Q: How does the starting nanobody sit on its target, the zinc uptake regulation protein from Gammaproteobacteria?

Target: MAKQDQEKILSQAKKICQARNVRLTPQREEVLRLIAAQPCSISAYDLLDLLRISEPQAKPPTIYRGLEFLLEQGFIHKIESTNSYVICHHFEDPKHTSVMLICDSCGSVRRK

Starting design: EVQLVESGGGLVQAGGSLRLSCVASGITVSGRWMAWYRQPPGNERDWVATIYGRRTEYADSVKGRFTVSRDNAKNTLYLQMNSLEPEDTATYYCWDQEKNIWGQGTLVTVSS

In silico complex, binder last:
Amino acid sequence: MAKQDQEKILSQAKKICQARNVRLTPQREEVLRLIAAQPCSISAYDLLDLLRISEPQAKPPTIYRGLEFLLEQGFIHKIESTNSYVICHHFEDPKHTSVMLICDSCGSVRRK
Amino acid sequence: EVQLVESGGGLVQAGGSLRLSCVASGITVSGRWMAWYRQPPGNERDWVATIYGRRTEYADSVKGRFTVSRDNAKNTLYLQMNSLEPEDTATYYCWDQEKNIWGQGTLVTVSS
Repeated sequence: MAKQDQEKILSQAKKICQARNVRLTPQREEVLRLIAAQPCSISAYDLLDLLRISEPQAKPPTIYRGLEFLLEQGFIHKIESTNSYVICHHFEDPKHTSVMLICDSCGSVRRK
Repeated sequence: EVQLVESGGGLVQAGGSLRLSCVASGITVSGRWMAWYRQPPGNERDWVATIYGRRTEYADSVKGRFTVSRDNAKNTLYLQMNSLEPEDTATYYCWDQEKNIWGQGTLVTVSS
């Protein structure tokens, strides 16, 4: 994903969080950024390893609380078949329904 | 159906030791991201320890005193608790990350 697309994702997530009166803390933002930077989906424990590059004190609950928040806001999806996470392509449209985004480059799951 | 069943809780004096067991069915514990949490009376559920692959992680409050491990042949996760303190009094829960499944809990009471 290009840098500009990642920055647009983060900017829109900030606007949505402000509109919903929820906090996109720096840590939650960093977790979102790391997921957006992946070419495909990423597992929680691989994500923790990436977060520790900038936040060496991060613990397993740190990632889980971050993922839980991002899932609740609709910014990411969990891919159950691979136990991994990916950016929700349509979170900028709050009225969007029933579209599952599945990473085509990994070849693991097909778009519905 | 996936089930996690904790056992081994009980009353123990401060300074004592206790080993908790979490027997799994419907999943194979090998390699999975699993954790122990505890809920002290009247408080929120707190993270204690995590095991994923060959890696273990601990909350600062239990580091050096508690050890998480697993026995793949018995499909069981363990929490060895040494040098117990009254502050360790809680209901201890086993958790599986992939299925987001909790056990029923086992009560540990540490008396002074």

A: Every structure and outcome here is computed, and none has been tested experimentally. Numbering runs sequentially along each chain, without an antibody scheme. The binder's Trp33, Trp47, Thr50 and Tyr52 cover a largely helical patch around the target's Tyr45, Pro60 and Pro61. Beside it, binder Arg55 and Glu57 form salt bridges with target Asp49 and Arg52, respectively. CDR3 reaches the target's Tyr64 and its strand residues Lys78, Asn83 and Tyr85.

Q: The first round is W33S in CDR1, where the tryptophan rests against the target's Ala44, Tyr45 and Pro60. What happens?

A: It ranks higher and becomes the working design. Ser33 hydrogen-bonds to target Tyr45, binder Thr50 now touches that ring too, and binder Asp60 gains a salt bridge with target Lys59. The smaller side chain probably lets its neighbors settle closer.

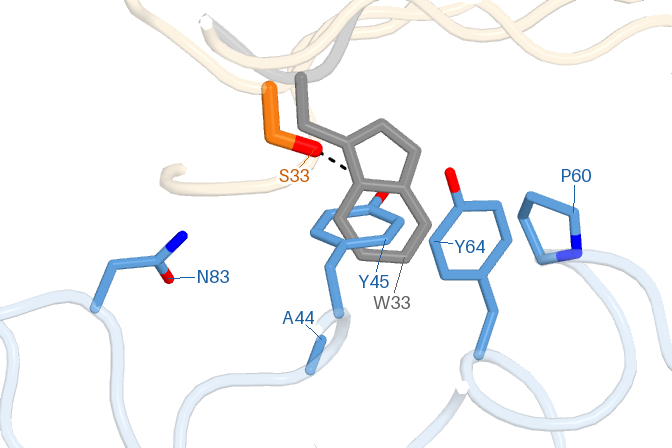
W33S near target Ala44, Tyr45, Pro60 and Tyr64, with the old side chain gray, the new one orange and target residues blue. Throughout, dashed lines are the polar contacts of just the one model drawn; the description keeps to bonds found in a majority of the models.

Q: What about Y52Q, R55Y and Y58E in CDR2, with W95M in CDR3? The old residues supply, in order, contact with target Tyr45, the Asp49 salt bridge, a backbone hydrogen bond to Lys59 and contact with Tyr64.

A: The variant scores far below the working design, with no dependable placement on the target. Losing aromatic contacts and a charge pair together may be too much, though no single substitution can be blamed.

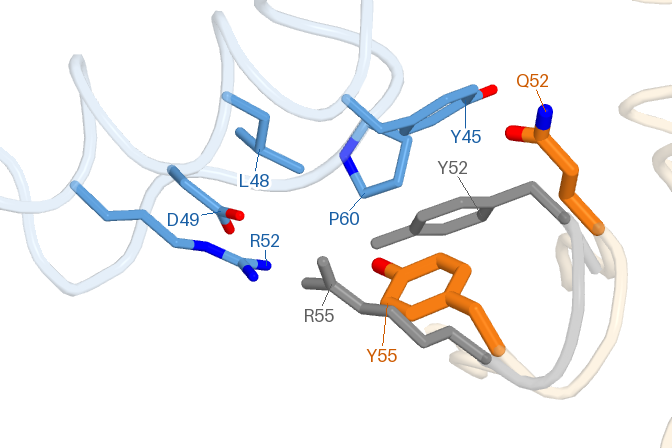
R55Y and Y52Q, overlaid on the earlier pose, near target Tyr45, Asp49 and Arg52.

Q: Next come T50F, Y52R, Y58F and K99R. Binder Thr50 touches target Tyr45 and Pro60 and hydrogen-bonds to Tyr64, Tyr52 and Tyr58 sit as before, and Lys99 has no lasting partner.

A: Predicted affinity falls sharply, and the binding position is uncertain. Phenylalanine might crowd the space threonine occupies, but the other substitutions could equally be responsible.

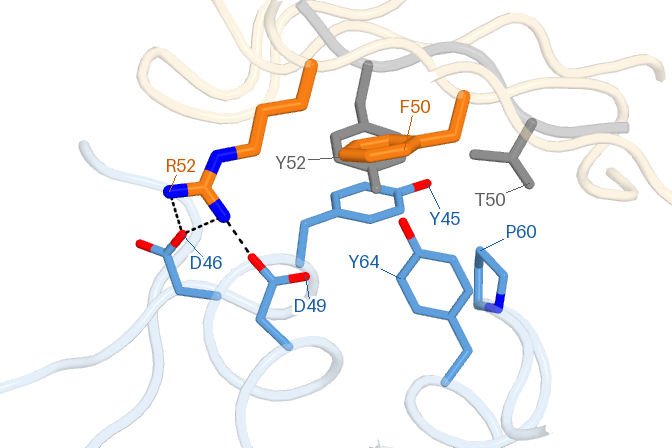
T50F and Y52R beside target Tyr45, Asp49, Pro60 and Tyr64.

Q: And T50D, Y52L, Y58W and E98Q? These revisit the same CDR2 positions and add binder Glu98, which touches target Asn83 and has a backbone hydrogen bond to Lys78.

A: This is a better predicted binder, and all four carry forward. Asp50 hydrogen-bonds to target Tyr45 and Tyr64, Leu52 lies against Tyr45, and Trp58 keeps the backbone bond to Lys59. Gln98 adds a hydrogen bond to the backbone of target Glu80, where a neutral amide plausibly suits better than another acid. Binder Arg55 gains contact with Tyr45 while Ser33 loses it. The credit belongs to the set.

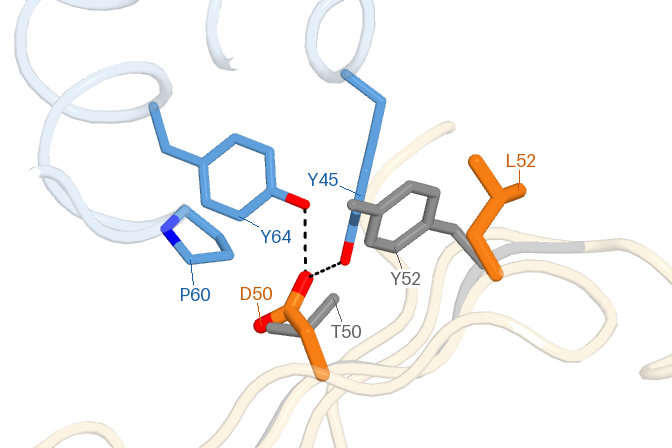
T50D and Y52L with target Tyr45, Pro60 and Tyr64.

Q: How do D50T and E57D fare? Binder Asp50 bonds to both of those tyrosines, while Glu57 pairs with target Arg52 and touches Tyr45 and Pro60.

A: They rank much lower. Thr50 retains only the Pro60 contact. Asp57 still reaches Arg52 and Pro60 and hydrogen-bonds to Tyr45. The shorter acid may strain the fit, but this round cannot separate the two effects.

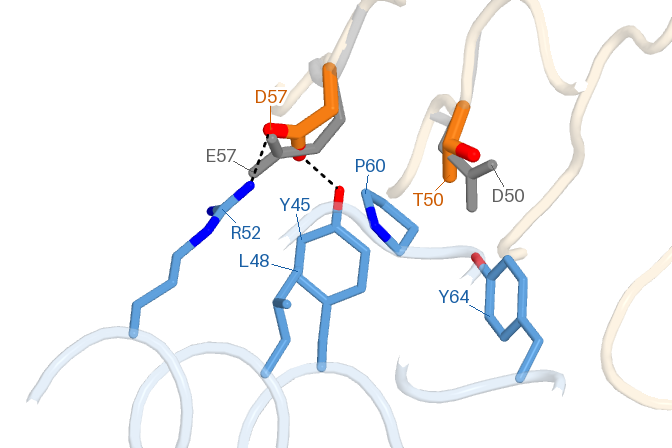
E57D and D50T among target Tyr45, Arg52, Pro60 and Tyr64.

Q: In CDR3, Gln97 leans on target Tyr64 and hydrogen-bonds to Asn83 and Tyr85. What does Q97H do?

A: It is predicted to be harmful. His97 keeps those interactions and adds a backbone hydrogen bond to target Lys78, while binder Lys99 pairs with target Glu80. The contacts do not explain the drop.

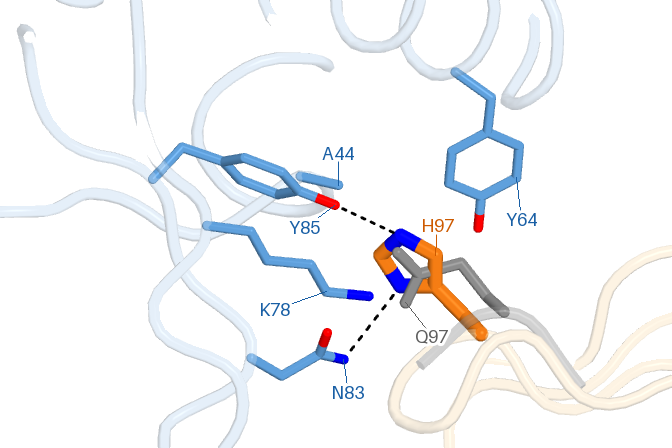
Q97H near target Tyr64, Lys78, Asn83 and Tyr85.

Q: Consider L52V, R55V, E57L and Q98E. The first three old residues all touch target Tyr45, with Arg55 and Glu57 also forming their salt bridges, and Gln98 bonds to Lys78 and Glu80.

A: The result is a far poorer predicted binder whose placement is unresolved. Aliphatic side chains cannot pair with the target's Asp49 and Arg52, which is one likely contributor.

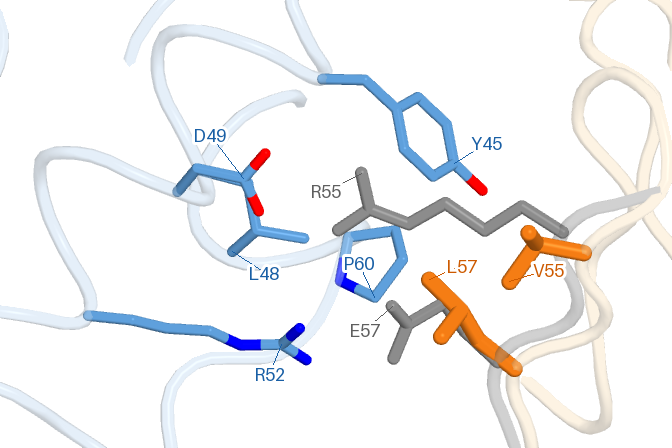
E57L and R55V, superimposed on the earlier pose, by target Tyr45, Asp49 and Arg52.

Q: What about L52F, R55W, E57Y and Q97L? They replace the same CDR2 residues around target Tyr45, plus the glutamine bonded to Asn83 and Tyr85.

A: This variant scores far below the working design and has no reliable docking position. Aromatic rings presumably cannot stand in for the charge pairs, and leucine's side chain offers no hydrogen bonds, though these effects are entangled.

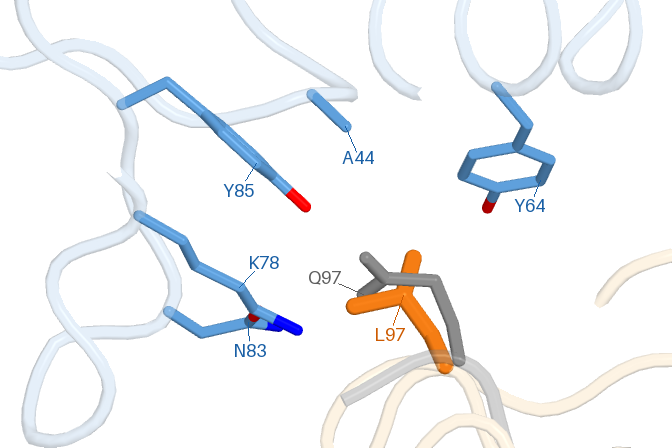
Q97L, laid over the earlier pose, facing target Tyr64, Asn83 and Tyr85.

Q: Another round combines S33I, D50W, R55A and Q98E. Binder Ser33 now hydrogen-bonds to target Tyr64, as does Asp50, while Arg55 holds Asp49 and Gln98 holds Lys78 and Glu80.

A: Predicted affinity drops steeply, leaving the arrangement of the complex in doubt. Added bulk near Tyr64 and the missing salt bridge are both plausible causes.

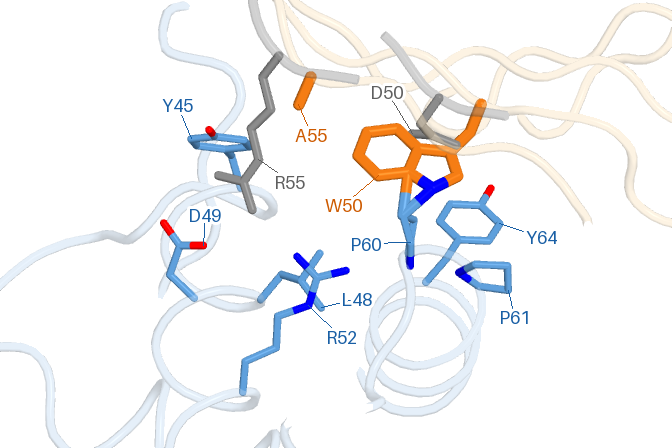
D50W and R55A near target Tyr45, Asp49, Pro60 and Tyr64.

Q: How about E57M with W95I? The glutamate pairs with target Arg52, and the tryptophan lies against Tyr64.

A: The pair ranks far lower, without a trustworthy pose. Methionine has similar reach but no charge, and isoleucine lacks the broad aromatic face. Either loss could matter.

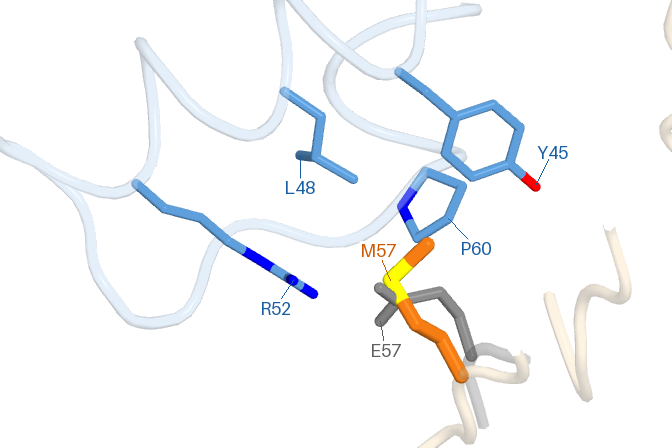
E57M beside target Tyr45, Leu48, Arg52 and Pro60.

Q: Binder Arg55 touches target Tyr45 and pairs with Asp49, close to the like-charged Arg52. What comes of R55K?

A: It makes a poorer predicted binder. Lys55 keeps the salt bridge and the nearby like charge but loses Tyr45. Binder Ser33 also trades its Tyr64 hydrogen bond for contact with Tyr45. Charge alone seems insufficient, and arginine's flat guanidinium group may suit the tyrosine ring better.

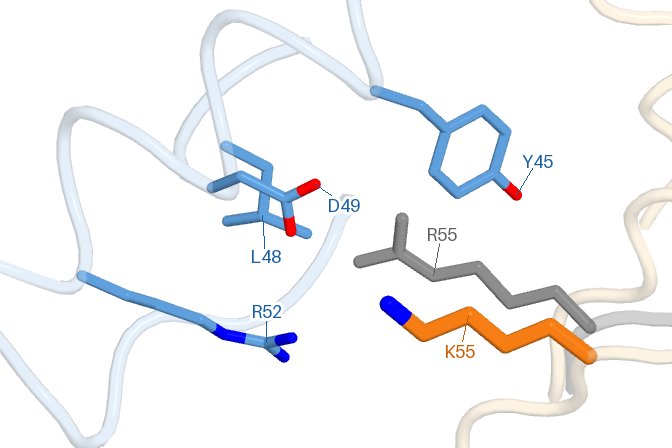
R55K with target Tyr45, Leu48, Asp49 and Arg52.

Q: And Q97T, at the glutamine that meets target Tyr64, Asn83 and Tyr85?

A: It is predicted to be harmless but no improvement, so Gln97 stays. Thr97 keeps the Asn83 bond and gains a backbone bond to Lys78, but loses Tyr64 and Tyr85. Binder Gln98 and Lys99 gain contacts around target Glu80 and Ser81, while Ser33 loses its Tyr64 bond. Gains and losses may roughly cancel.

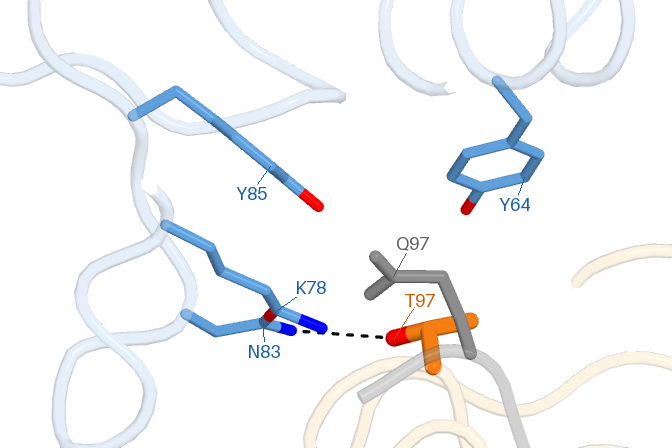
Q97T by target Tyr64, Lys78, Asn83 and Tyr85.

Q: What does E57D do alone, shortening the acid that meets target Arg52, Tyr45 and Pro60?

A: Predicted affinity falls a long way, and no clear pose emerges. The charge is unchanged, so length appears to matter. Aspartate does reach Arg52 when combined with D50T, but perhaps only at a cost to the surrounding fit. This substitution could account for that round's drop as well.

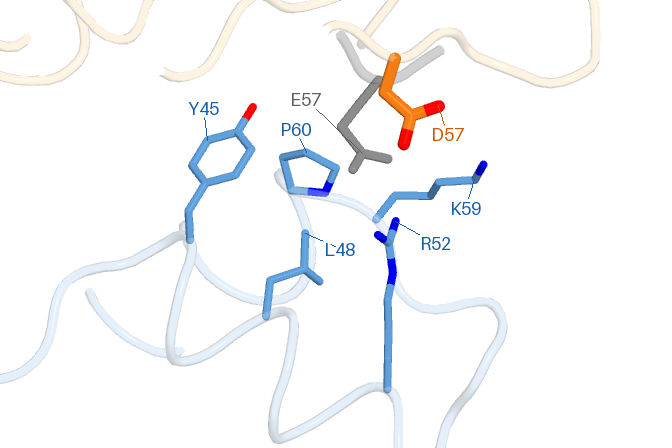
E57D, overlaid on the earlier pose, near target Tyr45, Arg52, Lys59 and Pro60.

Q: Suppose E57D comes with Q98S, replacing both the partner of target Arg52 and the glutamine against Lys78, Glu80 and Asn83?

A: That ranks far lower too, again with uncertain placement. Since E57D produces such a drop by itself, this says little about serine at position 98.

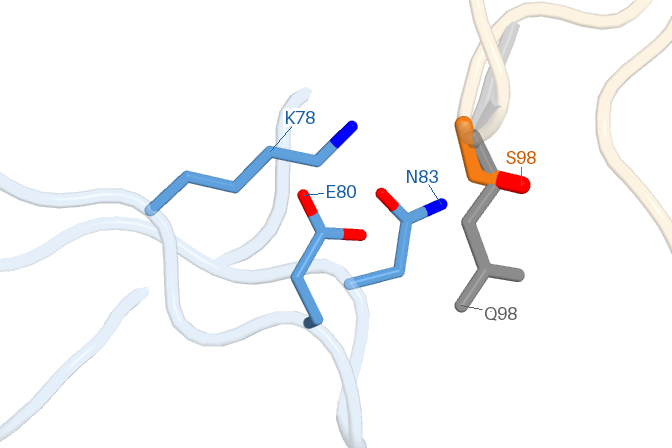
Q98S, superimposed on the earlier pose, beside target Lys78, Glu80 and Asn83.

Q: What about D50S and Q97E? Binder Asp50 bonds to target Tyr45 and Tyr64, and Gln97 to Asn83 and Tyr85.

A: The pair scores above the working design and replaces it. Ser50 touches only Pro60, so the aspartate's hydrogen bonds appear dispensable here. Glu97 hydrogen-bonds to target Tyr64, Asn83 and Tyr85 and makes a backbone bond to Lys78. Binder Gln98 rests against target Glu80, and Lys99 pairs with it. A carboxylate is a good acceptor for tyrosine hydroxyls and an asparagine amide, which may explain the gain, although neither substitution is tested alone.

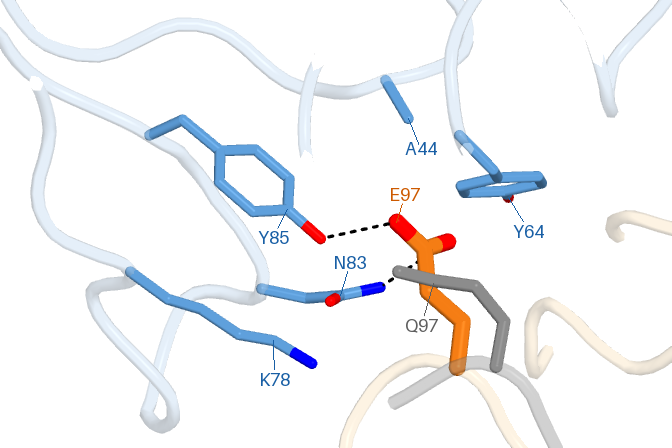
Q97E among target Tyr64, Lys78, Asn83 and Tyr85.

Q: Binder Leu52 lies against target Tyr45. What does L52F change?

A: It ranks about level, so leucine stays. Phe52 makes the same contact, suggesting that either hydrophobic side chain can cover this ring.

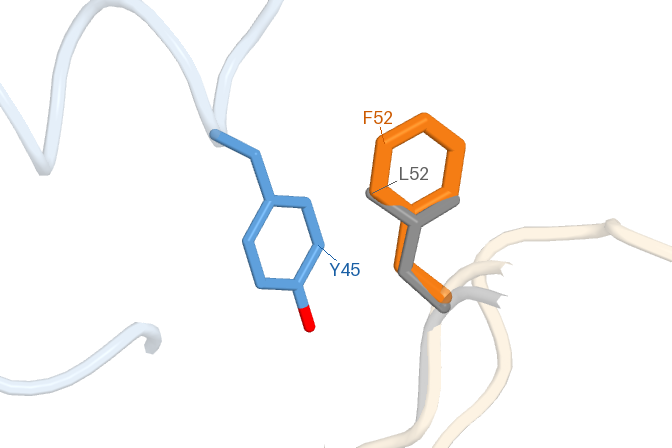
L52F next to target Tyr45.

Q: Which design is best overall?

A: The one from the D50S and Q97E round. It ranks far higher than the start and has a confidently predicted interface. Relative to the start, it carries W33S, T50S, Y52L, Y58W, Q97E and E98Q.

Final design: EVQLVESGGGLVQAGGSLRLSCVASGITVSGRSMAWYRQPPGNERDWVASILGRRTEWADSVKGRFTVSRDNAKNTLYLQMNSLEPEDTATYYCWDEQKNIWGQGTLVTVSS

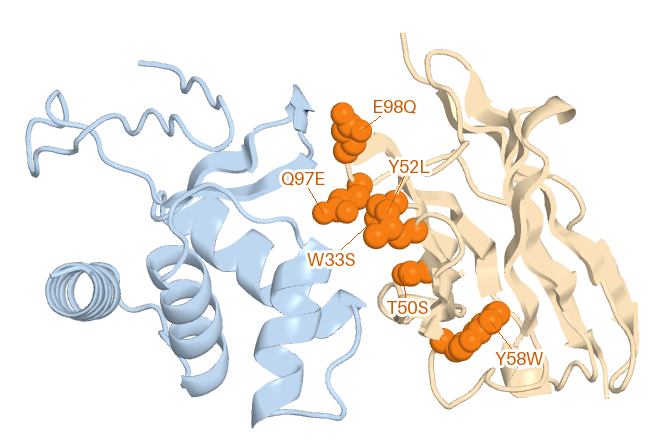
The whole final complex, with the target pale blue, the binder pale orange and side chains that differ from the start as orange spheres.

Q: What does this target want from a binder?

A: Around the target's Tyr45, Pro60 and Tyr64, the predictions favor small polar residues at binder positions 33 and 50, with leucine or phenylalanine at 52. At the charged edge, they favor Arg55 for target Asp49 and Tyr45, and Glu57 for target Arg52. Even the conservative replacements, lysine at 55 and especially aspartate at 57, are predicted to be harmful.

In CDR3, the favored design places Glu97 among target Tyr64, Asn83 and Tyr85, with Gln98 and Lys99 by Glu80. It also keeps Trp47 over the target's prolines and Trp95 against Tyr64, though neither is tested alone.

The predictions argue against removing either charge at 55 and 57, against histidine at 97 and, more tentatively, against large aromatics at 50, which appear only alongside other substitutions. Additional contacts do not by themselves make a better predicted binder.